The target was the DUF4783 domain-containing protein from unclassified Labrenzia.

Target sequence: MKKVLLLGFLICMTWSSPTLACTVNGKDWAGAVNGVLEAFKNGKYQDVKEIIKENIRVENGQEFQKLVSDLEEYEPDGFDKCRIFMREERPPIVEKLIFQFMGTDGNGIFVYLLVVDGGREFKSGIQILRVSTDIEDILKIWSNS

Starting minibinder sequence: GISIKIEYDYDDDYDMDYIRIEITDPDEGIVYIFVLYFDPNGDIYLAFIRRDIDDDEAKLLFLLIIDSDGKPKLFAN

Structure prediction before any mutation:
Amino acid sequence: MKKVLLLGFLICMTWSSPTLACTVNGKDWAGAVNGVLEAFKNGKYQDVKEIIKENIRVENGQEFQKLVSDLEEYEPDGFDKCRIFMREERPPIVEKLIFQFMGTDGNGIFVYLLVVDGGREFKSGIQILRVSTDIEDILKIWSNS
Amino acid sequence: GISIKIEYDYDDDYDMDYIRIEITDPDEGIVYIFVLYFDPNGDIYLAFIRRDIDDDEAKLLFLLIIDSDGKPKLFAN
């Protein structure tokens, strides 16, 4: 057995989390994240606004509405497959997650979520939401956050 | 006028010591909260938070993380 086992382990390490894609466990913020994942799975992209507004100011409704419009055009019925692409924990306060979604037509997208546990000071939830078909766009934001 | 409350204590949920500075501006109806958390591994978290006086829902404005090696990362809304 040559170096092929290392490549196999690298693939396994991309989902080394015990949690299967499209479900996360966490303290107070897991409901918000899973709600966003369900919205992408079902094509209910407007539902994301109600989930993130507890933590993110959606001041420019035009930018969010453009995102929803683009997603509705790209995958109107949502994405039937989801997996955790990358995850970084800074327990107990911060977690960074990139989800990869795939539709039945083969259309894919990456969703970056940064979550913060607010403790007793504020409601735990999503502080960054970024969506792109290009992983390099997401990785740039990931390395800067 | 403006009032300031400073607290140094321990958060048993985070397992961290903290310094909390609460600045209340009753004329604007706003409370600003700075919390420094000291992770035993050497990381430092600084949260800047805003709350309306009559609202028990606060929001994070930014979070600064200083790693144990001194590298800063800033997360802002």
């Amino acid at each position: 057995m040559k170096k092929v086992l290392l490549l196999g382990f690298l693939i396994c390490m991309t989902w080394s989390s015990p949690t299967l894609a499209c479900t996360v466990n966490g303290k107070d913020w897991a409901g918000a994240v899973n709600g966003v994942l369900e919205a992408f799975k079902n094509g209910k992209y407007q539902d994301v606004k109600e989930i993130i507004k507890e933590n993110i100011r959606v001041e420019n409704g035009q930018e969010f509405q453009k995102l929803v419009s683009d997603l509705e055009e790209y995958e109107p019925d949502g994405f039937d497959k989801c997996r955790i692409f990358m995850r970084e924990e800074r327990p107990p306060i911060v977690e960074k997650l990139i989800f990869q979604f795939m539709g039945t037509d083969g259309n894919g997208i990456f969703v970056y979520l940064l979550v913060v546990d607010g403790g007793r000071e504020f409601k735990s939830g999503i502080q960054i939401l970024r969506v792109s078909t290009d992983i390099e766009d997401i990785l740039k934001i990931w390395s800067n956050s | 006028g403006i009032s300031i409350k400073i607290e140094y204590d321990y958060d048993d949920d985070y397992d961290m010591d903290y310094i909390r500075i609460e600045i209340t501006d009753p004329d604007e109806g706003i409370v600003y909260i700075f919390v420094l958390y000291f992770d035993p591994n050497g990381d430092i978290y600084l949260a800047f938070i805003r709350r309306d006086i009559d609202d028990d829902e606060a929001k994070l404005l930014f979070l600064l993380i200083i790693d144990s090696d001194g590298k800063p990362k800033l997360f802002a809304n």

All structures and effects on binding described here came from computational prediction, not from laboratory measurement.

## Candidate 1: Positions 7, 33 and 37

For the Glu7Lys/Ile33Glu/Tyr37Arg variant, predicted binding to the target deteriorated sharply relative to the starting design, which remained the reference, the best design so far. Binder Tyr37 had rested against target Ile93, Ile33 had grazed target Glu121, and Glu7 had no steady partner. The variant could not be placed reliably, so its new contacts were unknown. Putting a charge beside the nonpolar Ile93 and an acid near Glu121 may both have been unfavorable.

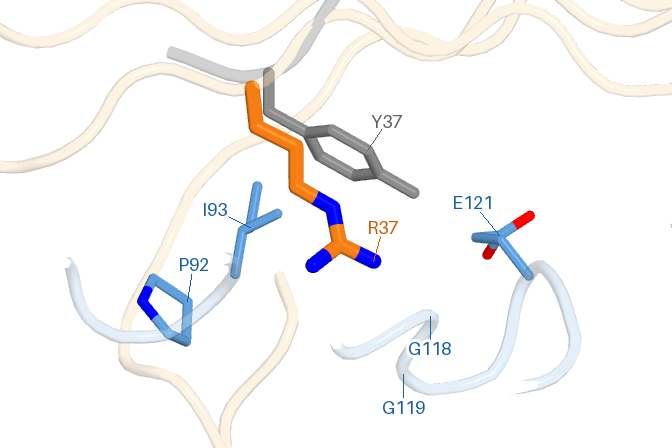
Tyr37Arg with target Pro92, Ile93 and Glu121, showing the old side chain in gray, the new one in orange and target residues in blue. Each close-up shows one of several predicted models, with close polar atoms joined by dashes; the discussion ignores those that don't recur across predictions.

## Candidate 2: Positions 11, 49 and 63

Asp11Glu/Ile49Asn/Leu63Tyr rendered the binder far less potent in predicted binding, and was discarded. In the reference, binder Ile49 lay against target Glu121 and Phe122, and Leu63 against target Val116, while Asp11 only brushed target Arg120. No dependable complex emerged for the variant. A polar amide at 49 and a bulky phenol at 63 plausibly suited this largely nonpolar patch less well than the aliphatic side chains had.

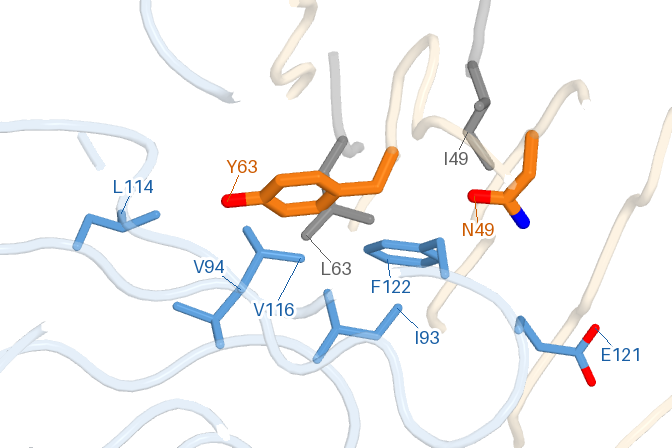
Leu63Tyr and Ile49Asn with target Leu114, Val116, Glu121 and Phe122.

## Candidate 3: Positions 45 and 59

In the Tyr45Trp/Lys59Gln variant, modelled recognition of the target was much poorer, and the reference stood. Binder Tyr45 had contacted target Ile93, and Lys59 had hydrogen-bonded to the backbone of target Lys53. The larger indole may have fitted badly, or the shorter glutamine may have missed that backbone, but the variant's binding mode was too uncertain to tell.

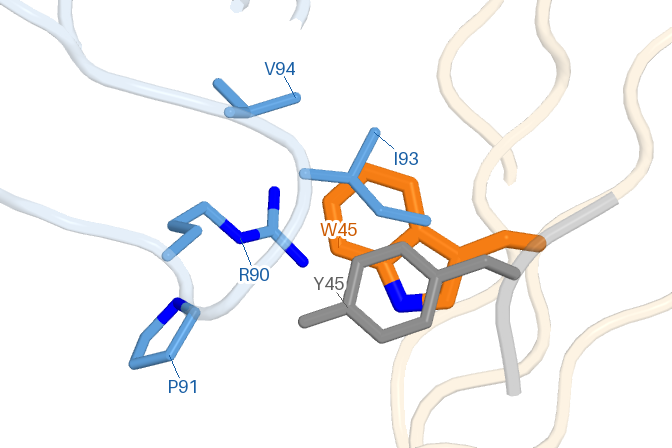
Tyr45Trp with target Arg90, Pro91, Ile93 and Val94.

## Candidate 4: Positions 18 and 49

The Tyr18Trp/Ile49Val variant's engagement with the target was predicted to fade, so neither replacement was kept. Binder Tyr18 had formed a hydrogen bond with target Arg120, and tryptophan lacks the oxygen needed to accept one. Valine also offered less surface than Ile49 for covering target Glu121 and Phe122. Either loss could have mattered, although no trustworthy structure was available to confirm them.

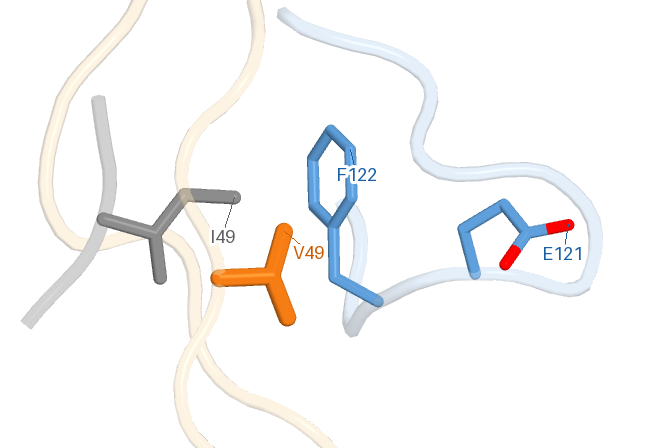
Ile49Val with target Glu121 and Phe122.

## Candidate 5: Positions 20 and 75

For the Arg20Lys/Phe75Lys variant, computed binding deteriorated greatly, leaving the reference unchanged. Binder Arg20 had formed a salt bridge with target Glu121, and Phe75 had leaned on target Leu114 and Ser145. The new arrangement was unresolved. Lysine could in principle preserve the salt bridge, so the likelier liability was the charge introduced at 75, beside a nonpolar leucine.

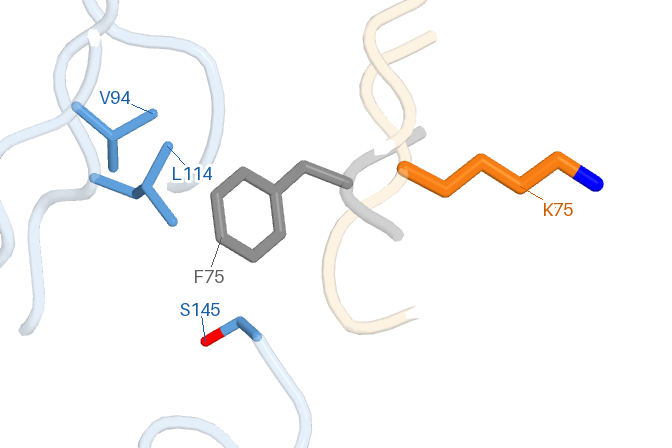
Phe75Lys with target Val94, Leu114 and Ser145.

## Candidate 6: Positions 14 and 58

Tyr14Trp/Ala58Val was predicted to make the binder less potent at binding the target, and was dropped. From its loop, binder Tyr14 had nestled against target Pro92, Ile93 and Gly119, hydrogen-bonding to Asp117 and to the backbone at Asp117 and Gly119. Ala58 had skimmed the target stretch from Glu121 to Lys123. Both replacements added bulk, possibly more than suited these sites, but the variant gave no reliable geometry.

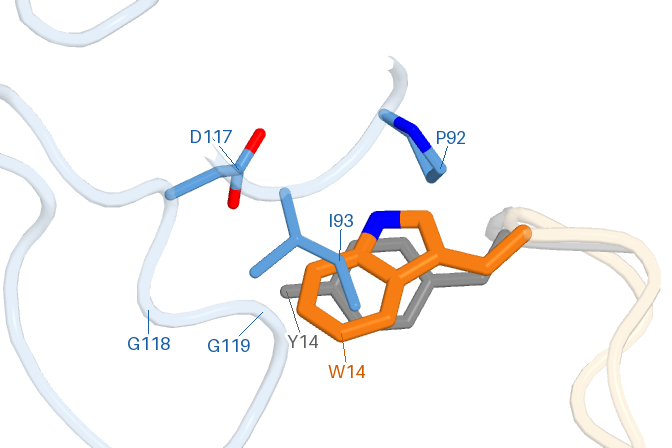
Tyr14Trp with target Pro92, Ile93, Asp117 and Gly119.

## Candidate 7: Positions 33, 63, 74 and 75

In the Ile33Tyr/Leu63Gln/Leu74Phe/Phe75Pro variant, predicted recognition was far poorer, and the reference was retained. Binder Ile33 and Leu74 had been peripheral, whereas Leu63 and Phe75 had covered target Val116 and Leu114, respectively. Glutamine made position 63 polar, and proline, which lacks a backbone NH, may have distorted the binder's sixth strand. Without a credible model of the complex, both explanations remained inferences.

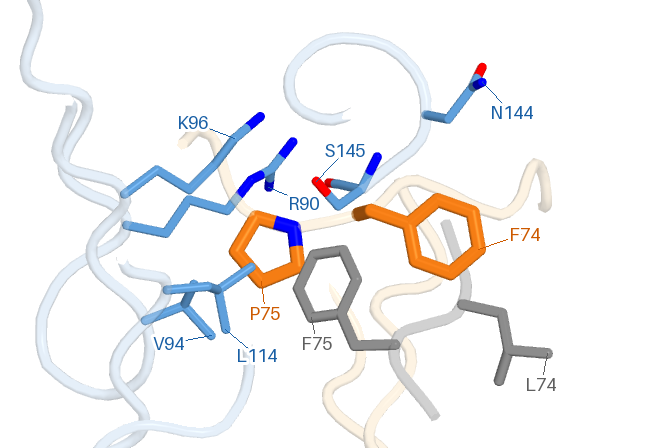
Phe75Pro and Leu74Phe, superimposed on the reference pose, with target Val94, Leu114, Asn144 and Ser145.

## Candidate 8: Positions 7, 74 and 75

The Glu7Asp/Leu74Met/Phe75Ile variant's engagement with the target was predicted to intensify, and it became the reference. Binder Ile75 kept the contact that phenylalanine had made with target Leu114, but exchanged Ser145 for the nonpolar Ile128. Neither Asp7 nor Met74 touched the target steadily, while binder Asp12 gained a salt bridge to target Arg120. A better match between aliphatic surfaces at 75 was a reasonable explanation, though that replacement was not tested alone.

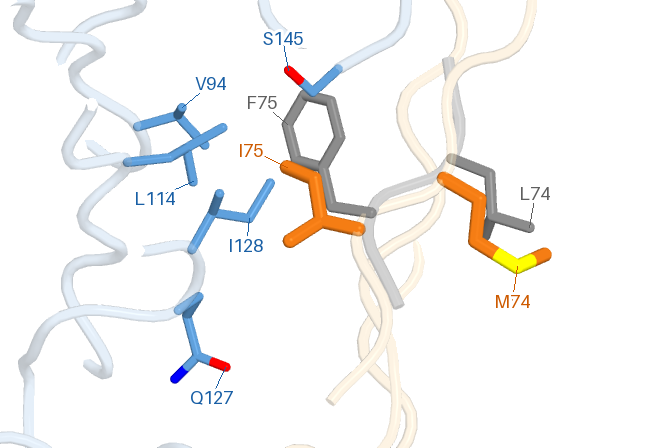
Phe75Ile and Leu74Met with target Leu114, Ile128 and Ser145.

## Candidate 9: Positions 20, 59, 65 and 67

For the Arg20Lys/Lys59Gln/Ile65Arg/Asp67Ser variant, predicted binding deteriorated, and nothing was carried forward. Binder Lys20 preserved the salt bridge to target Glu121, and position 59 remained marginal. Target Arg90, however, lost both the packing of Ile65 and the salt bridge from Asp67. The new Arg65 hydrogen-bonded to the backbone of target Ser145 but lay near target Lys96. Adding positive charge to this basic region may have outweighed the hydrogen bonds gained by binder Tyr10 and Tyr18.

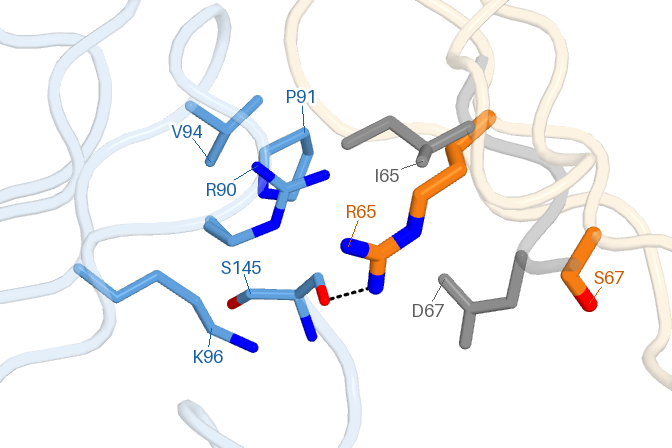
Ile65Arg and Asp67Ser with target Arg90, Lys96 and Ser145.

## Candidate 10: Positions 12, 35 and 45

Asp12Gly/Val35Phe/Tyr45Ser left the binder much less potent in computed binding, and was set aside. Glycine removed the carboxylate that had paired with target Arg120, and serine removed the ring that had met target Ile93. Phenylalanine added bulk where Val35 had adjoined target Glu121. The variant found no well-defined position, so the contributions could not be separated.

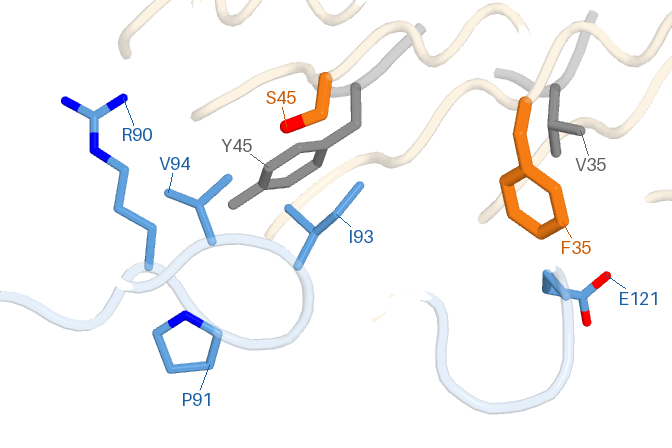
Tyr45Ser and Val35Phe with target Arg90, Ile93 and Glu121.

## Candidate 11: Positions 49, 73 and 75

In the Ile49Tyr/Lys73Asn/Ile75Val variant, recognition was predicted to be far poorer, and the reference held. No convincing complex was obtained. Removing binder Lys73 should have eased repulsion from target Lys96, which cast suspicion on the other replacements. Tyrosine may have crowded target Glu121 and Phe122, and valine may have been too short to span target Leu114 and Ile128.

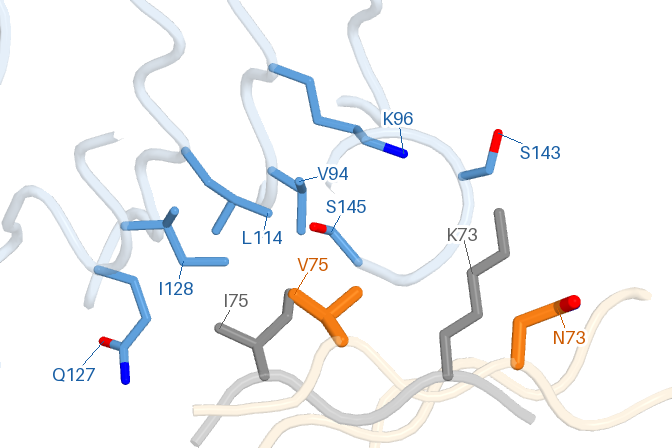
Ile75Val and Lys73Asn with target Lys96, Leu114, Ile128 and Ser145.

## Candidate 12: Positions 14 and 45

The Tyr14Trp/Tyr45Leu variant's modelled engagement faded steeply, and it was not adopted. Binder Trp14 still lay against target Pro92, Ile93 and the loop from Asp117 to Gly119, but without tyrosine's hydrogen bonds. Leu45 retained target Ile93 and reached Arg90, which lost its salt bridge to binder Asp67. Since both new side chains still made contact, the cost may have come from poorer shape matching or the altered polar interactions.

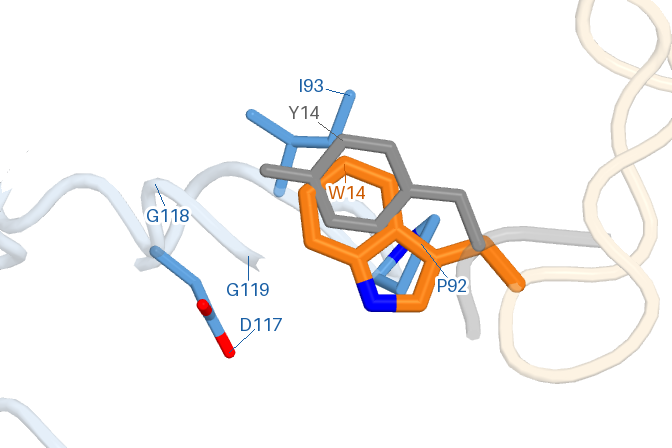
Tyr14Trp with target Pro92, Ile93 and Asp117 through Gly119.

## Candidate 13: Positions 20, 60 and 73

For the Arg20Ser/Leu60Tyr/Lys73Arg variant, expected binding deteriorated severely, so the reference stayed. Serine could not replace the salt bridge from binder Arg20 to target Glu121, and Arg73 preserved a positive charge at the position next to target Lys96. Tyrosine brought size and a hydroxyl to the site where Leu60 had met target Val116, Phe122 and Gln127. These were plausible liabilities, but the new contacts could not be established.

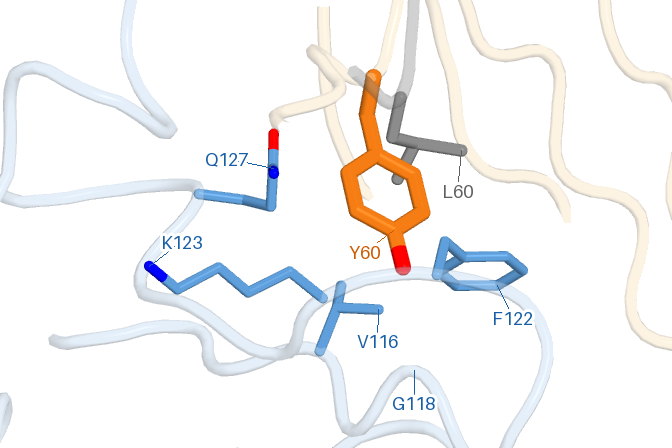
Leu60Tyr with target Val116, Phe122 and Gln127.

## Candidate 14: Positions 12, 57 and 75

Asp12Asn/Glu57Ser/Ile75Leu rendered the binder far less potent in predicted binding, and was abandoned. Asparagine neutralized the binder's partner for target Arg120, and leucine moved the branch point of the side chain that had fitted target Leu114 and Ile128. Glu57 had only grazed target Glu54. The variant's placement was uncertain, and the old contacts did not readily explain so large a loss from such modest changes.

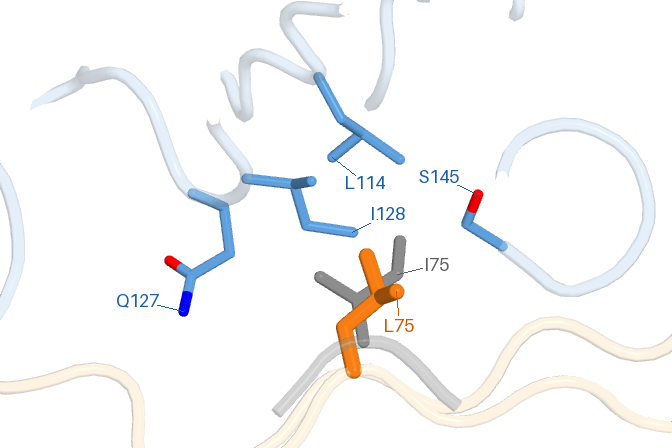
Ile75Leu with target Leu114, Gln127, Ile128 and Ser145.

## Candidate 15: Positions 45, 57, 76 and 77

In the Tyr45Val/Glu57Tyr/Ala76Gln/Asn77Phe variant, computed recognition was much poorer, and the reference was kept. The binder shifted on the target. Tyr57 now met target Glu54 and Asn55, while Phe77 lay against target Leu114 and Ser145, giving up asparagine's hydrogen bond to the Asn55 backbone. Gln76 had no steady partner. Val45 and Tyr14 both lost target Ile93, and Tyr14 also lost its bonds to the backbone of target Asp117 and Gly119. The new contacts apparently did not repay this displacement.

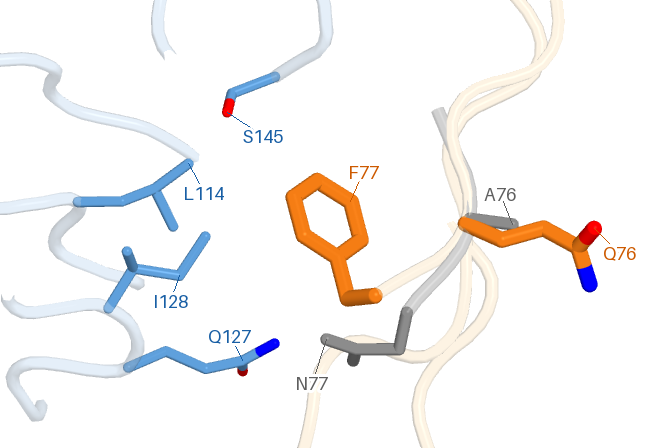
Asn77Phe and Ala76Gln, with the reference binder superimposed on the new pose, and target Leu114, Gln127 and Ser145.

## Candidate 16: Positions 14, 43, 45 and 60

The Tyr14Phe/Asp43Tyr/Tyr45Phe/Leu60Phe variant's engagement was expected to fade, and the set was not retained. Binder Phe14 occupied tyrosine's site without its hydrogen bonds, Phe45 spread along target Arg90 to Ile93, and Phe60 kept leucine's partners. Tyr43 touched target Arg90 but could not form aspartate's salt bridge. Elsewhere, binder Met16 lost target Ile93, Ile49 lost target Glu121, and the bonds to target Arg120 were rearranged. No single replacement could be blamed.

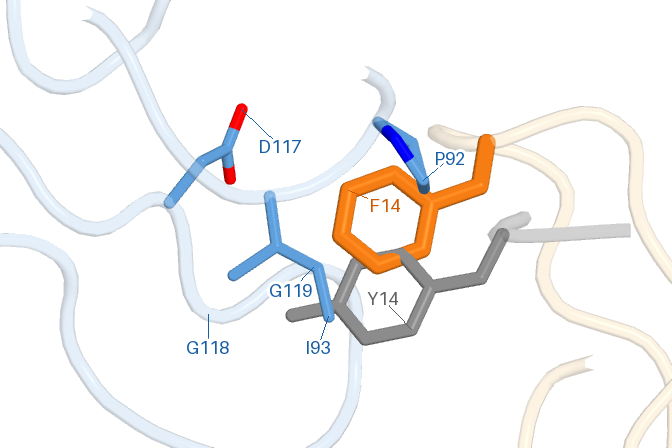
Tyr14Phe with target Pro92, Ile93, Asp117 and Gly119.

## Candidate 17: Positions 62 and 77

For the Phe62Trp/Asn77Gln variant, predicted binding improved, and both replacements entered the reference. Like asparagine, binder Gln77 hydrogen-bonded to the backbone of target Asn55 and rested on Ile56, but it also bonded to target Gln127. The extra methylene probably let the amide reach both partners. Position 62 made no steady target contact before or after, although an indirect contribution remained possible. The gain came despite binder Tyr37 losing contact with target Ile93.

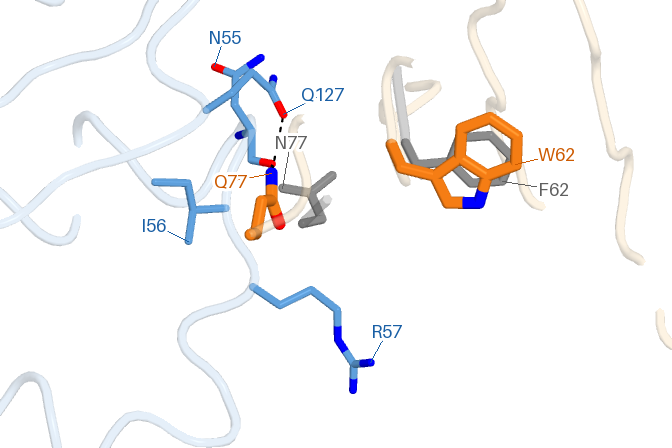
Asn77Gln and Phe62Trp with target Asn55, Ile56, Arg57 and Gln127.

## Candidate 18: Positions 11, 14, 57 and 73

Asp11Tyr/Tyr14Phe/Glu57Asn/Lys73Thr rendered the binder far more potent in predicted binding, and became the reference. Binder Tyr11 lay against target Gly119 and Arg120, where aspartate had made only glancing contact. Thr73 met target Ser145 and removed the positive charge near target Lys96. Phe14 stayed against target Pro92, Ile93 and Gly119 without hydrogen bonding, and Asn57 brushed target Glu54.

Target Arg120 exchanged its salt bridge with binder Asp12 for a hydrogen bond with Tyr18, and binder Ile75 lost target Ile128. Added packing and reduced repulsion plausibly drove the gain, but neither was isolated. Tyr14Phe and a neutral residue at 73 had each also appeared in poorer candidates, so the accompanying replacements evidently mattered.

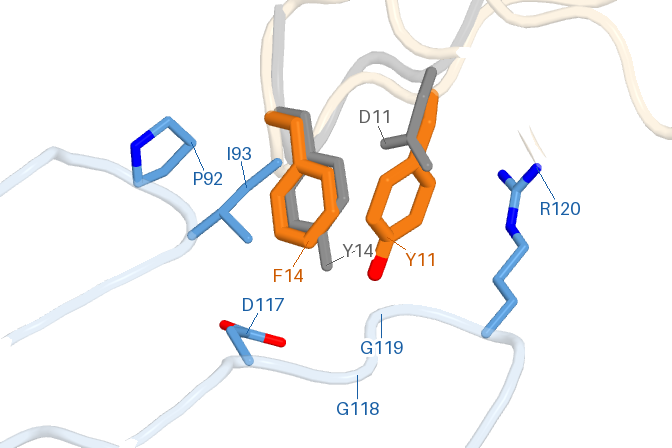
Tyr14Phe and Asp11Tyr with target Pro92, Ile93, Gly119 and Arg120.

## What the predictions favored

Candidate 18 was the best design overall, with predicted binding far better than at the start and a confidently modelled interface. It combined the replacements of candidates 8, 17 and 18.

Final sequence: GISIKIDYDYYDDFDMDYIRIEITDPDEGIVYIFVLYFDPNGDIYLAFIRRDIDDDNAKLLWLLIIDSDGKPTMIAQ

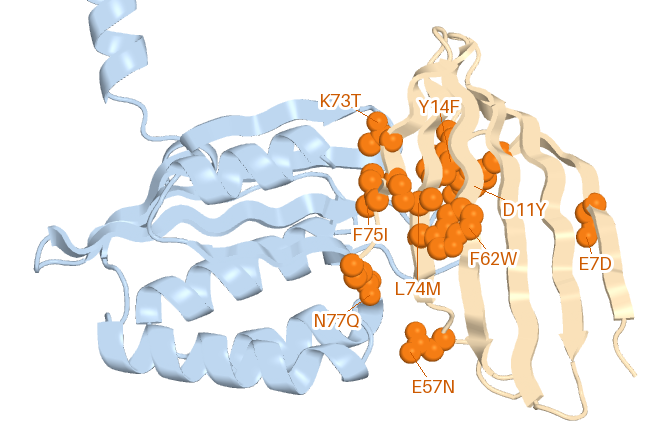
The whole final complex, with the target in pale blue, the binder in pale orange and side chains that differ from the start as orange spheres.

Because replacements always came in groups, the preference at each position was an inference. The predictions favored aliphatic binder residues over the target's nonpolar surface: Ile49 and Leu60 at Phe122, Leu60 and Leu63 at Val116, and Ile75 at Val94 and Leu114. Binder Phe14, Met16, Tyr37 and Tyr45 surrounded target Ile93, and position 14 accepted a six-membered ring without needing a hydroxyl.

Around this core, the favored design met target Arg120 with tyrosines at 11 and 18, and target Glu121 with a positive charge at 20. It placed a small neutral residue at 73 against target Ser145, and a long amide at 77 between target Gln127 and the backbone of Asn55 and Arg57.

The predictions disfavored combinations that put polar or charged residues at binder positions 37, 49, 63 or 75, proline in the sixth strand, or added positive charge near target Arg90 and Lys96. Tryptophan at 14 and every tested departure from Tyr45, Ile49, Leu60 or Ile75 also occurred only in poorer candidates, suggesting that this target called for closely matched side-chain shape as well as nonpolar character.